Target: small CPxCG-related zinc finger protein (the sequence may be one domain of it): MTTANDSDETPRVPIVCPDCETTSRVPLSDVADAIERHNDQLHDGEAVAEVDPDIADRIADLAADELGLLENTE

Binder: a nanobody, the first parent sequence, with residues in both chains numbered sequentially as shown: QVKLQESGGGLVQPGESLTLSCAVSVRGFSLYNVGWYRQAPGKQREMVASINFLGRIRYLDSVKGRFTVSRDNTKNTVKLQMNSLKPEDTAIYYCNALRLSSSGNEHYWGQGTQVTVSS

The predicted pose of the binder on its target:
């Protein structure tokens, strides 16, 4: 449970939609839901909105550690 | 409903190659972290390779340089190319998909495919 704090607010991740020409920033934990909702409501479920590709690599290492992708116990 | 189906396992000789494939039936596949785990008899399951939804790829140290993981978000597939196989790679290989959510993480597993490397 990592609802921590101030300085630890999960990094805000820019979601861009080239068709709508919009950018929104959401906590990492909300990214999947936000993208899915946008695409469902505005693009008939097609995968148009995405994490800003220009910065995706910079935050991916931080996300990987926080996501626990290396767990071997469950 | 998320369904994962692995294929491509088999019996091979040391030094040979196999390609594992995993078909993931789900909406929004590109938003899932995906990966391959393996479990040999008497051992704990271990992560072999993973790709998170932001594109970061990670490998178990003992397979780096020999295994390559990839995903195709238009076909909802995850693949593991295994080259230079060794007897210690013998295990059941499982595909895994994980979606992060503010209400909780949701892990999904396939049934596994056997890889056996014998001399």
């Amino acid at each position: 449970m990592t609802t921590a704090n101030d300085s630890d607010e999960t990094p805000r991740v820019p979601i861009v939609c080239p068709d709508c020409e919009t950018t929104s920033r959401v906590p990492l934990s909300d990214v999947a839901d936000a993208i899915e909702r946008h695409n469902d409501q505005l693009h008939d479920g097609e995968a148009v909105a995405e994490v800003d590709p220009d910065i995706a690599d910079r935050i991916a290492d931080l996300a990987a550690d926080e996501l626990g992708l290396l767990e071997n116990t469950e | 409903q998320v369904k994962l189906q692995e294929s491509g396992g088999g019996l091979v000789q040391p030094g040979e190659s196999l390609t594992l494939s995993c078909a993931v039936s789900v909406r929004g596949f590109s938003l899932y972290n995906v990966g391959w785990y393996r479990q040999a008899p008497g051992k704990q399951r271990e992560m072999v390779a993973s790709i998170n939804f932001l594109g970061r790829i990670r490998y178990l140290d003992s397979v780096k340089g020999r295994f390559t993981v990839s995903r195709d978000n238009t076909k909802n597939t995850v693949k593991l190319q295994m080259n230079s196989l060794k007897p210690e790679d013998t295990a059941i290989y499982y595909c895994n998909a994980l979606r992060l959510s503010s209400s909780g993480n949701e892990h999904y597993w396939g049934q596994g495919t056997q890889v056996t490397v014998s001399s």

Every structure and outcome on this page was computed with a structure prediction model, and none has been checked by experiment.

### Variant 1: S50W

S50W was expected to leave the complex with the target unchanged, so the parent sequence was kept. Position 50 is in CDR2 of the binder. The substitution replaced a small polar serine with tryptophan, the largest aromatic side chain. The model could not place either the parent sequence or the variant on the target with confidence, so there were no reliable contacts to compare at this position. The contacts therefore cannot say why the added bulk made no difference.

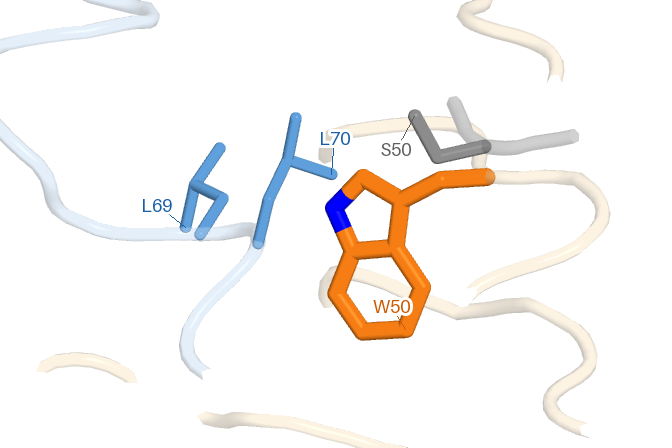
Close-up of S50W, with the old side chain in gray, the new one in orange and target residues L69 and L70 in blue. Here and below, any dashes link polar atoms that lie close in one sampled model; the text follows the consensus of the predictions, so the two can differ.

### Variant 2: L31M, L54Y and R99Y

With L31M, L54Y and R99Y together in this binder, predicted binding to the target went down, and the parent sequence was kept. The three positions are spread over CDR1, CDR2 and CDR3. L31M exchanged one hydrophobic side chain for a more flexible one, L54Y brought in an aromatic ring with a hydroxyl, and R99Y removed a positive charge. The binding mode was still uncertain before and after the change, so the loss cannot be traced to particular contacts or assigned to any one of the three.

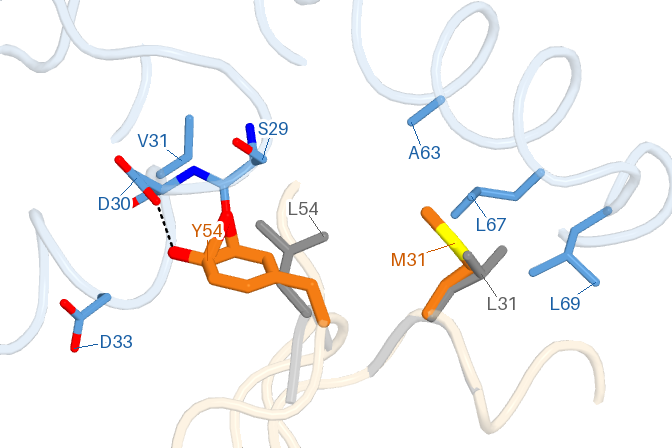
Close-up of L54Y and L31M, with the old binder laid onto the new pose and target residues S29, D30, V31, D33, A63, L67 and L69 drawn.

### Variant 3: G28S and L100M

The predicted effect of G28S with L100M was favorable for binding, and the pair was carried forward into the parent sequence. This was also the first variant with a pose clear enough to read. In CDR1, S28 hydrogen-bonded to the target's E36 and sat against it. In CDR3, M100 lay against the target's S29 and L67. Glycine has no side chain to offer a hydrogen bond, so the new serine hydroxyl probably suited the acidic E36, while methionine kept a hydrophobic side chain beside L67. The two substitutions were made together, so their shares of the gain are unknown.

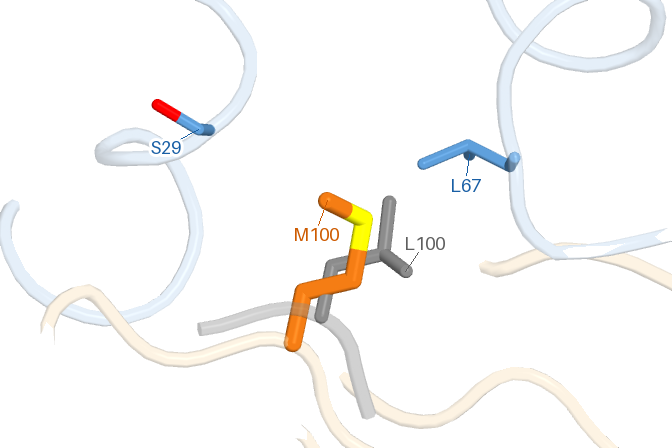
Close-up of L100M, with target residues S29 and L67 drawn.

### Variant 4: S28A and L54N

S28A and L54N together rendered the binder far less potent at binding the target, according to the prediction, and neither was kept. In the parent sequence, S28 hydrogen-bonded to the target's E36, and L54 in CDR2 rested on a hydrophobic patch made by the target's V51, I59 and A60. Alanine cannot make the serine's side-chain hydrogen bond, and asparagine is polar where the patch is greasy. Either change could plausibly have hurt, but the pair does not show which mattered more. The model no longer settled on a reliable pose, so no replacement contacts could be read.

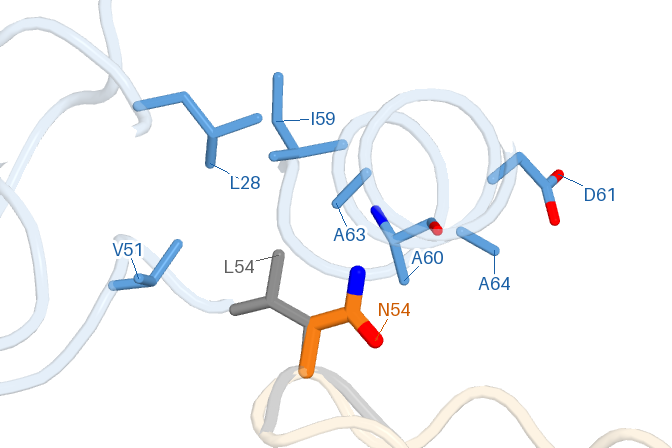
Close-up of L54N, with the variant laid onto the earlier design's pose and target residues L28, V51, I59, A60, D61, A63 and A64 drawn.

### Variant 5: L31F and L54V

Due to L31F and L54V, the predicted interaction was badly undermined, and the parent sequence stayed as it was. L31, in CDR1, had been nestled against the target's A32, I35 and E36, while L54 covered V51, I59 and A60. Both replacements were still hydrophobic, so loss of greasy character does not explain the result. Size is a likelier reason: phenylalanine is bulkier than leucine and valine is smaller, and either could have spoiled a close fit. The two were not tested apart, and the pose was lost.

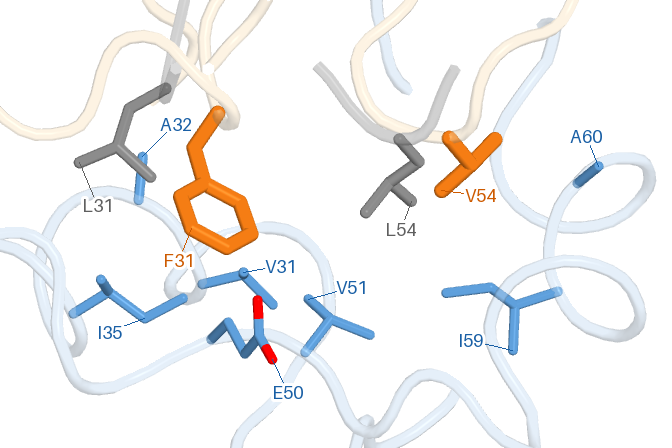
Close-up of L31F and L54V, with target residues V31, A32, I35, E50, V51, I59 and A60 drawn.

### Variant 6: R99A

R99A was expected to weaken the complex with the target severely, and it was not adopted. In the parent sequence, R99 in CDR3 formed salt bridges with the target's D33 and E36, lay against A32, and used its side chain to hydrogen-bond to the backbone of A32. Alanine has neither the charge nor the reach for any of that. This was a single substitution, so the predicted loss belongs to R99 alone. The likely reason is the missing positive charge between two acidic residues. Without it, the model found no dependable placement for the binder.

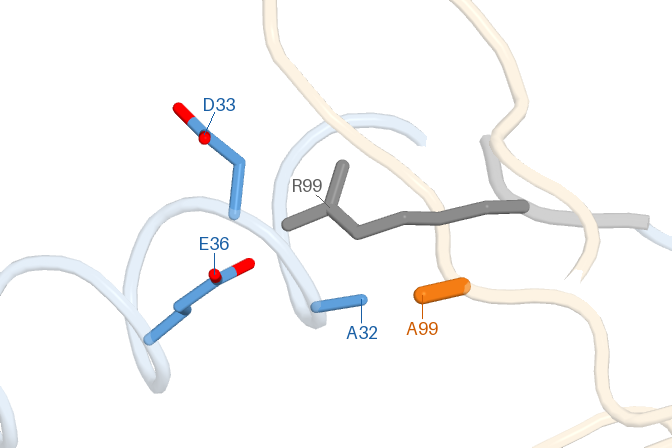
Close-up of R99A, with target residues A32, D33 and E36 drawn.

### Variant 7: F53Y, R99Y and S102K

With F53Y, R99Y and S102K in this binder, predicted binding to the target went down, and the parent sequence was kept. F53 in CDR2 had been in contact with the target's V31 and L67. R99 held its salt bridges to D33 and E36, and S102 in CDR3 hydrogen-bonded to D33, partly through its own backbone. Tyrosine at 99 could still offer an aromatic ring and a hydroxyl, but not a positive charge, which fits the loss seen with R99A. The new lysine at 102 did not make up for it. The pose became unreliable, and the separate effects of F53Y and S102K remain unknown.

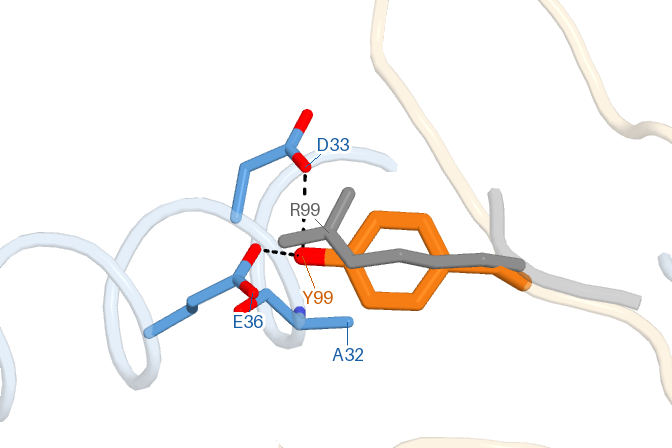
Close-up of R99Y, with target residues A32, D33 and E36 drawn.

### Variant 8: S30R, N52L and R56K

The predicted effect of S30R, N52L and R56K was favorable for binding, and all three entered the parent sequence. S30 in CDR1 had no steady partner, whereas R30 rested against the target's A47. In CDR2, N52 had touched only L67, while L52 reached A60, A63, A64 and L67. K56 kept the contacts of the arginine it replaced: a salt bridge with D61 and packing against A60. Nearby, L98 gained contact with L67, and R99 gave up its hydrogen bond to the backbone of A32 but kept its salt bridges. The broader hydrophobic contact at position 52 is a plausible source of the gain, though the three substitutions were not separated.

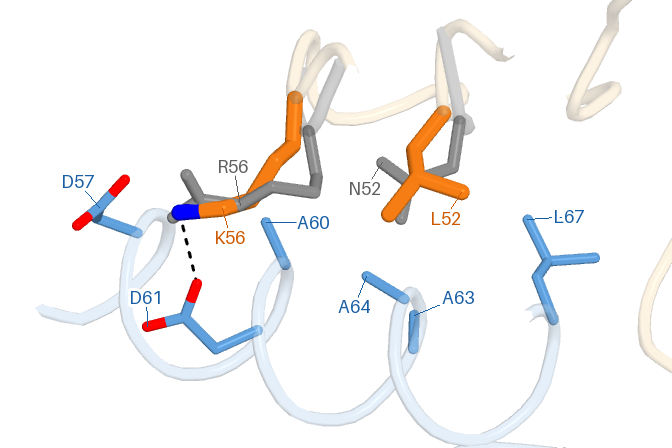
Close-up of N52L and R56K, with target residues D57, A60, D61, A63, A64 and L67 drawn.

### Variant 9: R99I

R99I rendered the binder far less potent at binding the target in the prediction, and the parent sequence was left alone. R99 was still paired with the target's D33 and E36 and packed against A32. Isoleucine could in principle have kept some contact with the alanine, but it is uncharged. The outcome suggests that hydrophobic bulk cannot stand in for the charge here. As with R99A, no trustworthy pose remained.

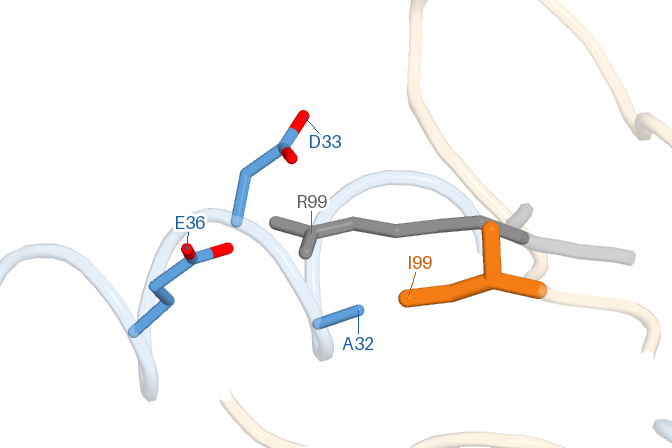
Close-up of R99I, with target residues A32, D33 and E36 drawn.

### Variant 10: M100S and S101Q

Due to M100S and S101Q, the predicted interaction was undermined, and the parent sequence was kept. In this case the pose survived, so the change could be followed. M100 had covered the target's L28 and E66, but the shorter S100 touched only L67. S101 had shared a backbone-to-backbone hydrogen bond with S29, while Q101 came only loosely near S29 and D33. The neighboring S102 lost its own backbone hydrogen bond to S29 as well. A smaller, polar side chain at 100 and a disturbed loop backbone both fit the result, and the pair does not separate them.

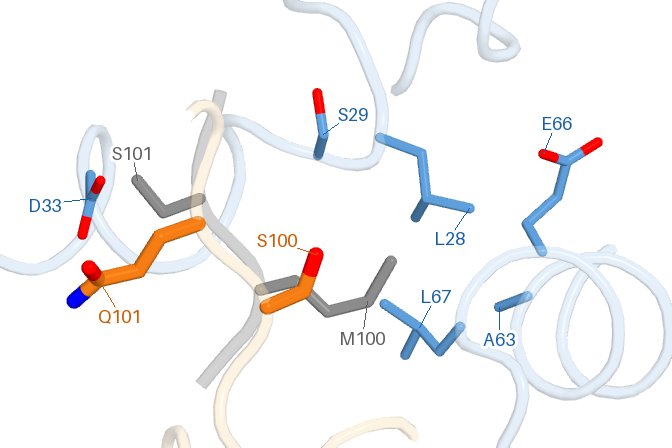
Close-up of M100S and S101Q, with target residues L28, S29, D33, A63, E66 and L67 drawn.

### Variant 11: H107N

H107N was expected to strengthen the complex with the target, and it was carried forward. H107, late in CDR3, had no lasting contact with the target. N107 hydrogen-bonded to E74 at the target's C-terminal end. Elsewhere, Y37 gained a hydrogen bond to E71, M100 reached L70, and S101 hydrogen-bonded to D33, while R58 lost a salt bridge with D65. The asparagine amide is well suited to pairing with an acidic residue, which probably helped, although the surrounding shifts may have contributed too.

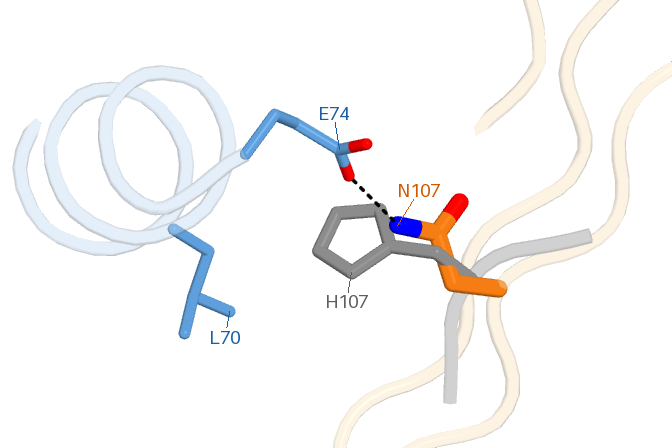
Close-up of H107N, with target residues L70 and E74 drawn.

### Variant 12: N33M, K56W and R99T

With N33M, K56W and R99T in this binder, predicted binding to the target went down sharply, and none was kept. N33 in CDR1 had touched the target's L67. K56 had formed a salt bridge with D61 while lying against A60 and A64, and R99 had bridged D33 and E36. Two positive charges facing acidic residues were removed at once, which is the likeliest reason. The loss of R99 alone had already proved costly in the predictions, so this variant says little about N33M or K56W. No firm pose was left to examine.

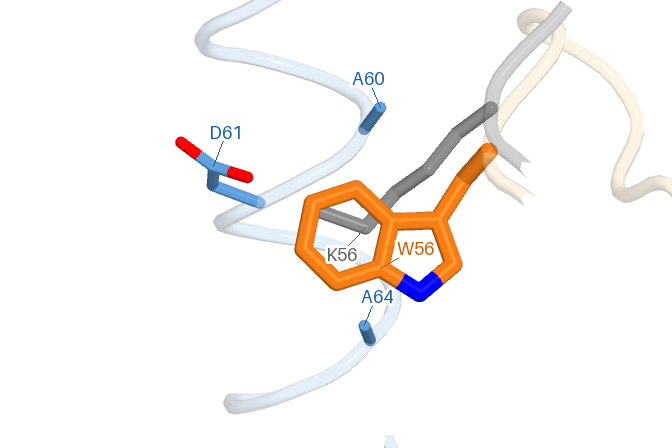
Close-up of K56W, with target residues A60, D61 and A64 drawn.

### Variant 13: N105E

The predicted effect of N105E was strongly unfavorable for binding, and the parent sequence was kept. N105 in CDR3 had only a faint contact with the target's L70, so the lost contact does not explain so large a drop. The substitution did add a negative charge to a binder facing a target rich in aspartate and glutamate, and repulsion is a reasonable guess. The model gave no reliable pose with which to test it.

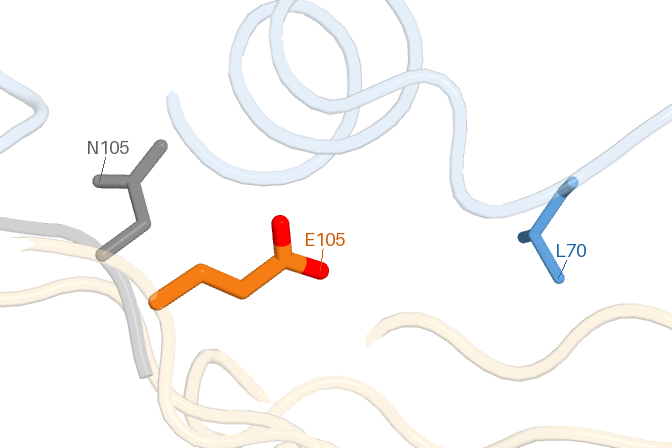
Close-up of N105E, with target residue L70 drawn.

### Variant 14: R58F

R58F rendered the binder more potent at binding the target, by prediction, and it joined the parent sequence. R58 in CDR2 had formed a salt bridge with E71. F58 gave that up and settled against A64, L69 and L70, while K56 added a salt bridge with D57. There were costs: N33 lost its contact with L67, and Y37 lost its contacts with E71. The aromatic ring probably suited this hydrophobic patch better than the arginine did, so a positive charge was not the best choice everywhere on this acidic target.

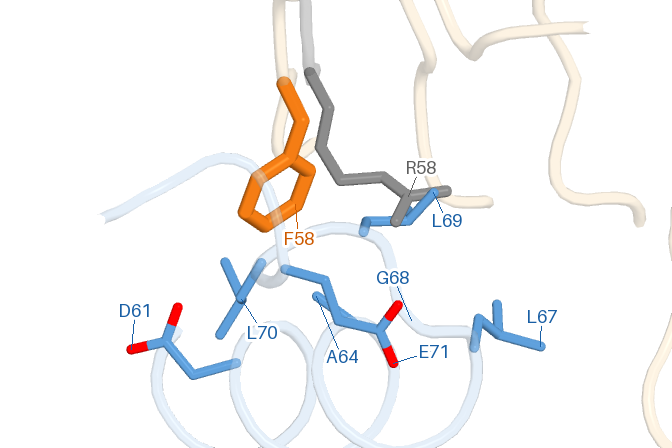
Close-up of R58F, with target residues D61, A64, L67, G68, L69, L70 and E71 drawn.

### Variant 15: R99G

Due to R99G, the predicted interaction was severely undermined, and the parent sequence was unchanged. R99 still bridged D33 and E36 and lay against A32. Glycine removed the whole side chain and may also have loosened the loop. The loss of charge is explanation enough, since it is the feature shared by every replacement tried here. Once more, the binder had no dependable placement.

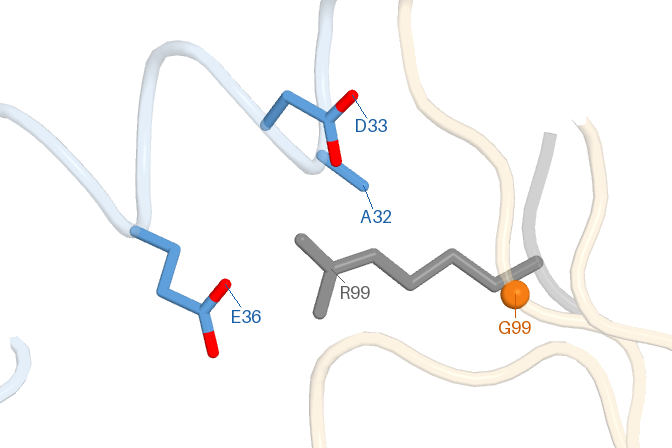
Close-up of R99G, with the variant laid onto the earlier design's pose and target residues A32, D33 and E36 drawn.

### Variant 16: S103Y

S103Y was expected to leave the complex with the target about as it was, so the parent sequence was kept. S103 in CDR3 had no steady contact with the target, and Y103 made only a glancing one with D33. The larger aromatic side chain apparently found no surface to settle on, which fits the neutral result.

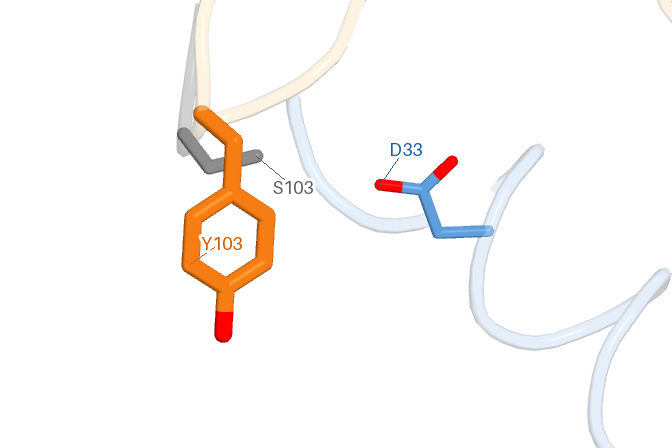
Close-up of S103Y, with target residue D33 drawn.

### Variant 17: F58Y and L98D

With F58Y and L98D in this binder, predicted binding to the target fell steeply, and neither was kept. F58 had been packed against A64, L69 and L70, and L98 in CDR3 against L67. Tyrosine keeps the ring and adds only a hydroxyl, whereas aspartate puts a negative charge where a hydrophobic side chain had been. L98D therefore looks the more disruptive of the two, but they were not tested separately, and the pose was lost.

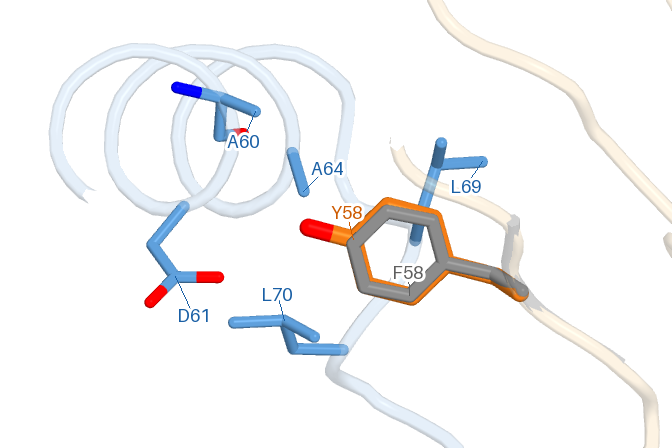
Close-up of F58Y, with the variant laid onto the earlier design's pose and target residues A60, D61, A64, L69 and L70 drawn.

### Final sequence

The best design overall was the parent sequence reached with R58F. It carries G28S, S30R, N52L, R56K, R58F, L100M and H107N, and was predicted to bind far better than the starting sequence, with a confident interface: QVKLQESGGGLVQPGESLTLSCAVSVRSFRLYNVGWYRQAPGKQREMVASILFLGKIFYLDSVKGRFTVSRDNTKNTVKLQMNSLKPEDTAIYYCNALRMSSSGNENYWGQGTQVTVSS

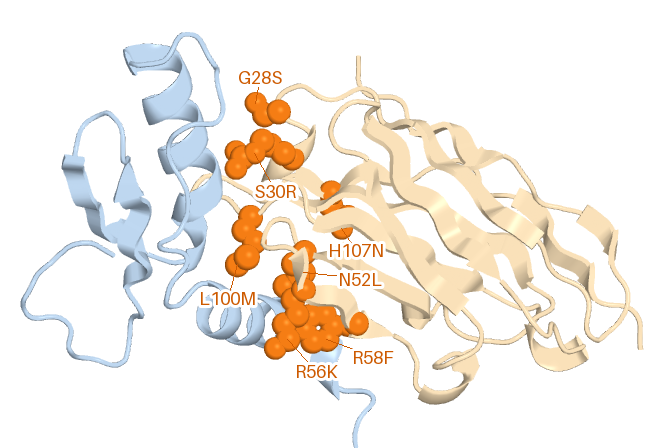
The whole final complex, with the target in pale blue, the binder in pale orange and the side chains that differ from the start as orange spheres.

### What this target wants from a binder

The predictions favor a binder that sets positive charge against the target's acidic residues and hydrophobic side chains against the greasy patches between them. The clearest requirement is arginine at 99, facing D33 and E36. Alanine, isoleucine and glycine each failed there alone, and tyrosine and threonine failed in combinations. Lysine was not tried. K56 plays a similar part beside D57 and D61, though its only replacement from this pose, tryptophan, came with other changes. R27 also bridges E36 and D40 in the final model, but was never varied.

The hydrophobic positions are 31, 52, 54, 58, 98 and 100. Phenylalanine at 58 has the firmest support, because R58F was tested alone. Leucine at 52 and methionine at 100 arrived in favorable combinations, and leucine at 31, 54 and 98 was present in every improved design. Polar, acidic or differently sized replacements at these positions coincided with losses, but always alongside another substitution, so they are cautions rather than rules.

Small polar side chains suit the edges: serine at 28 beside E36, serines at 101 and 102 near S29, D30 and D33, and asparagine at 107 beside E74. Of these, only H107N was tested alone. The predictions also favor keeping new negative charge out of the interface, as N105E suggests on its own and L98D suggests less certainly. Extra aromatic bulk is no help by itself: S103Y, with almost nothing to touch, changed little.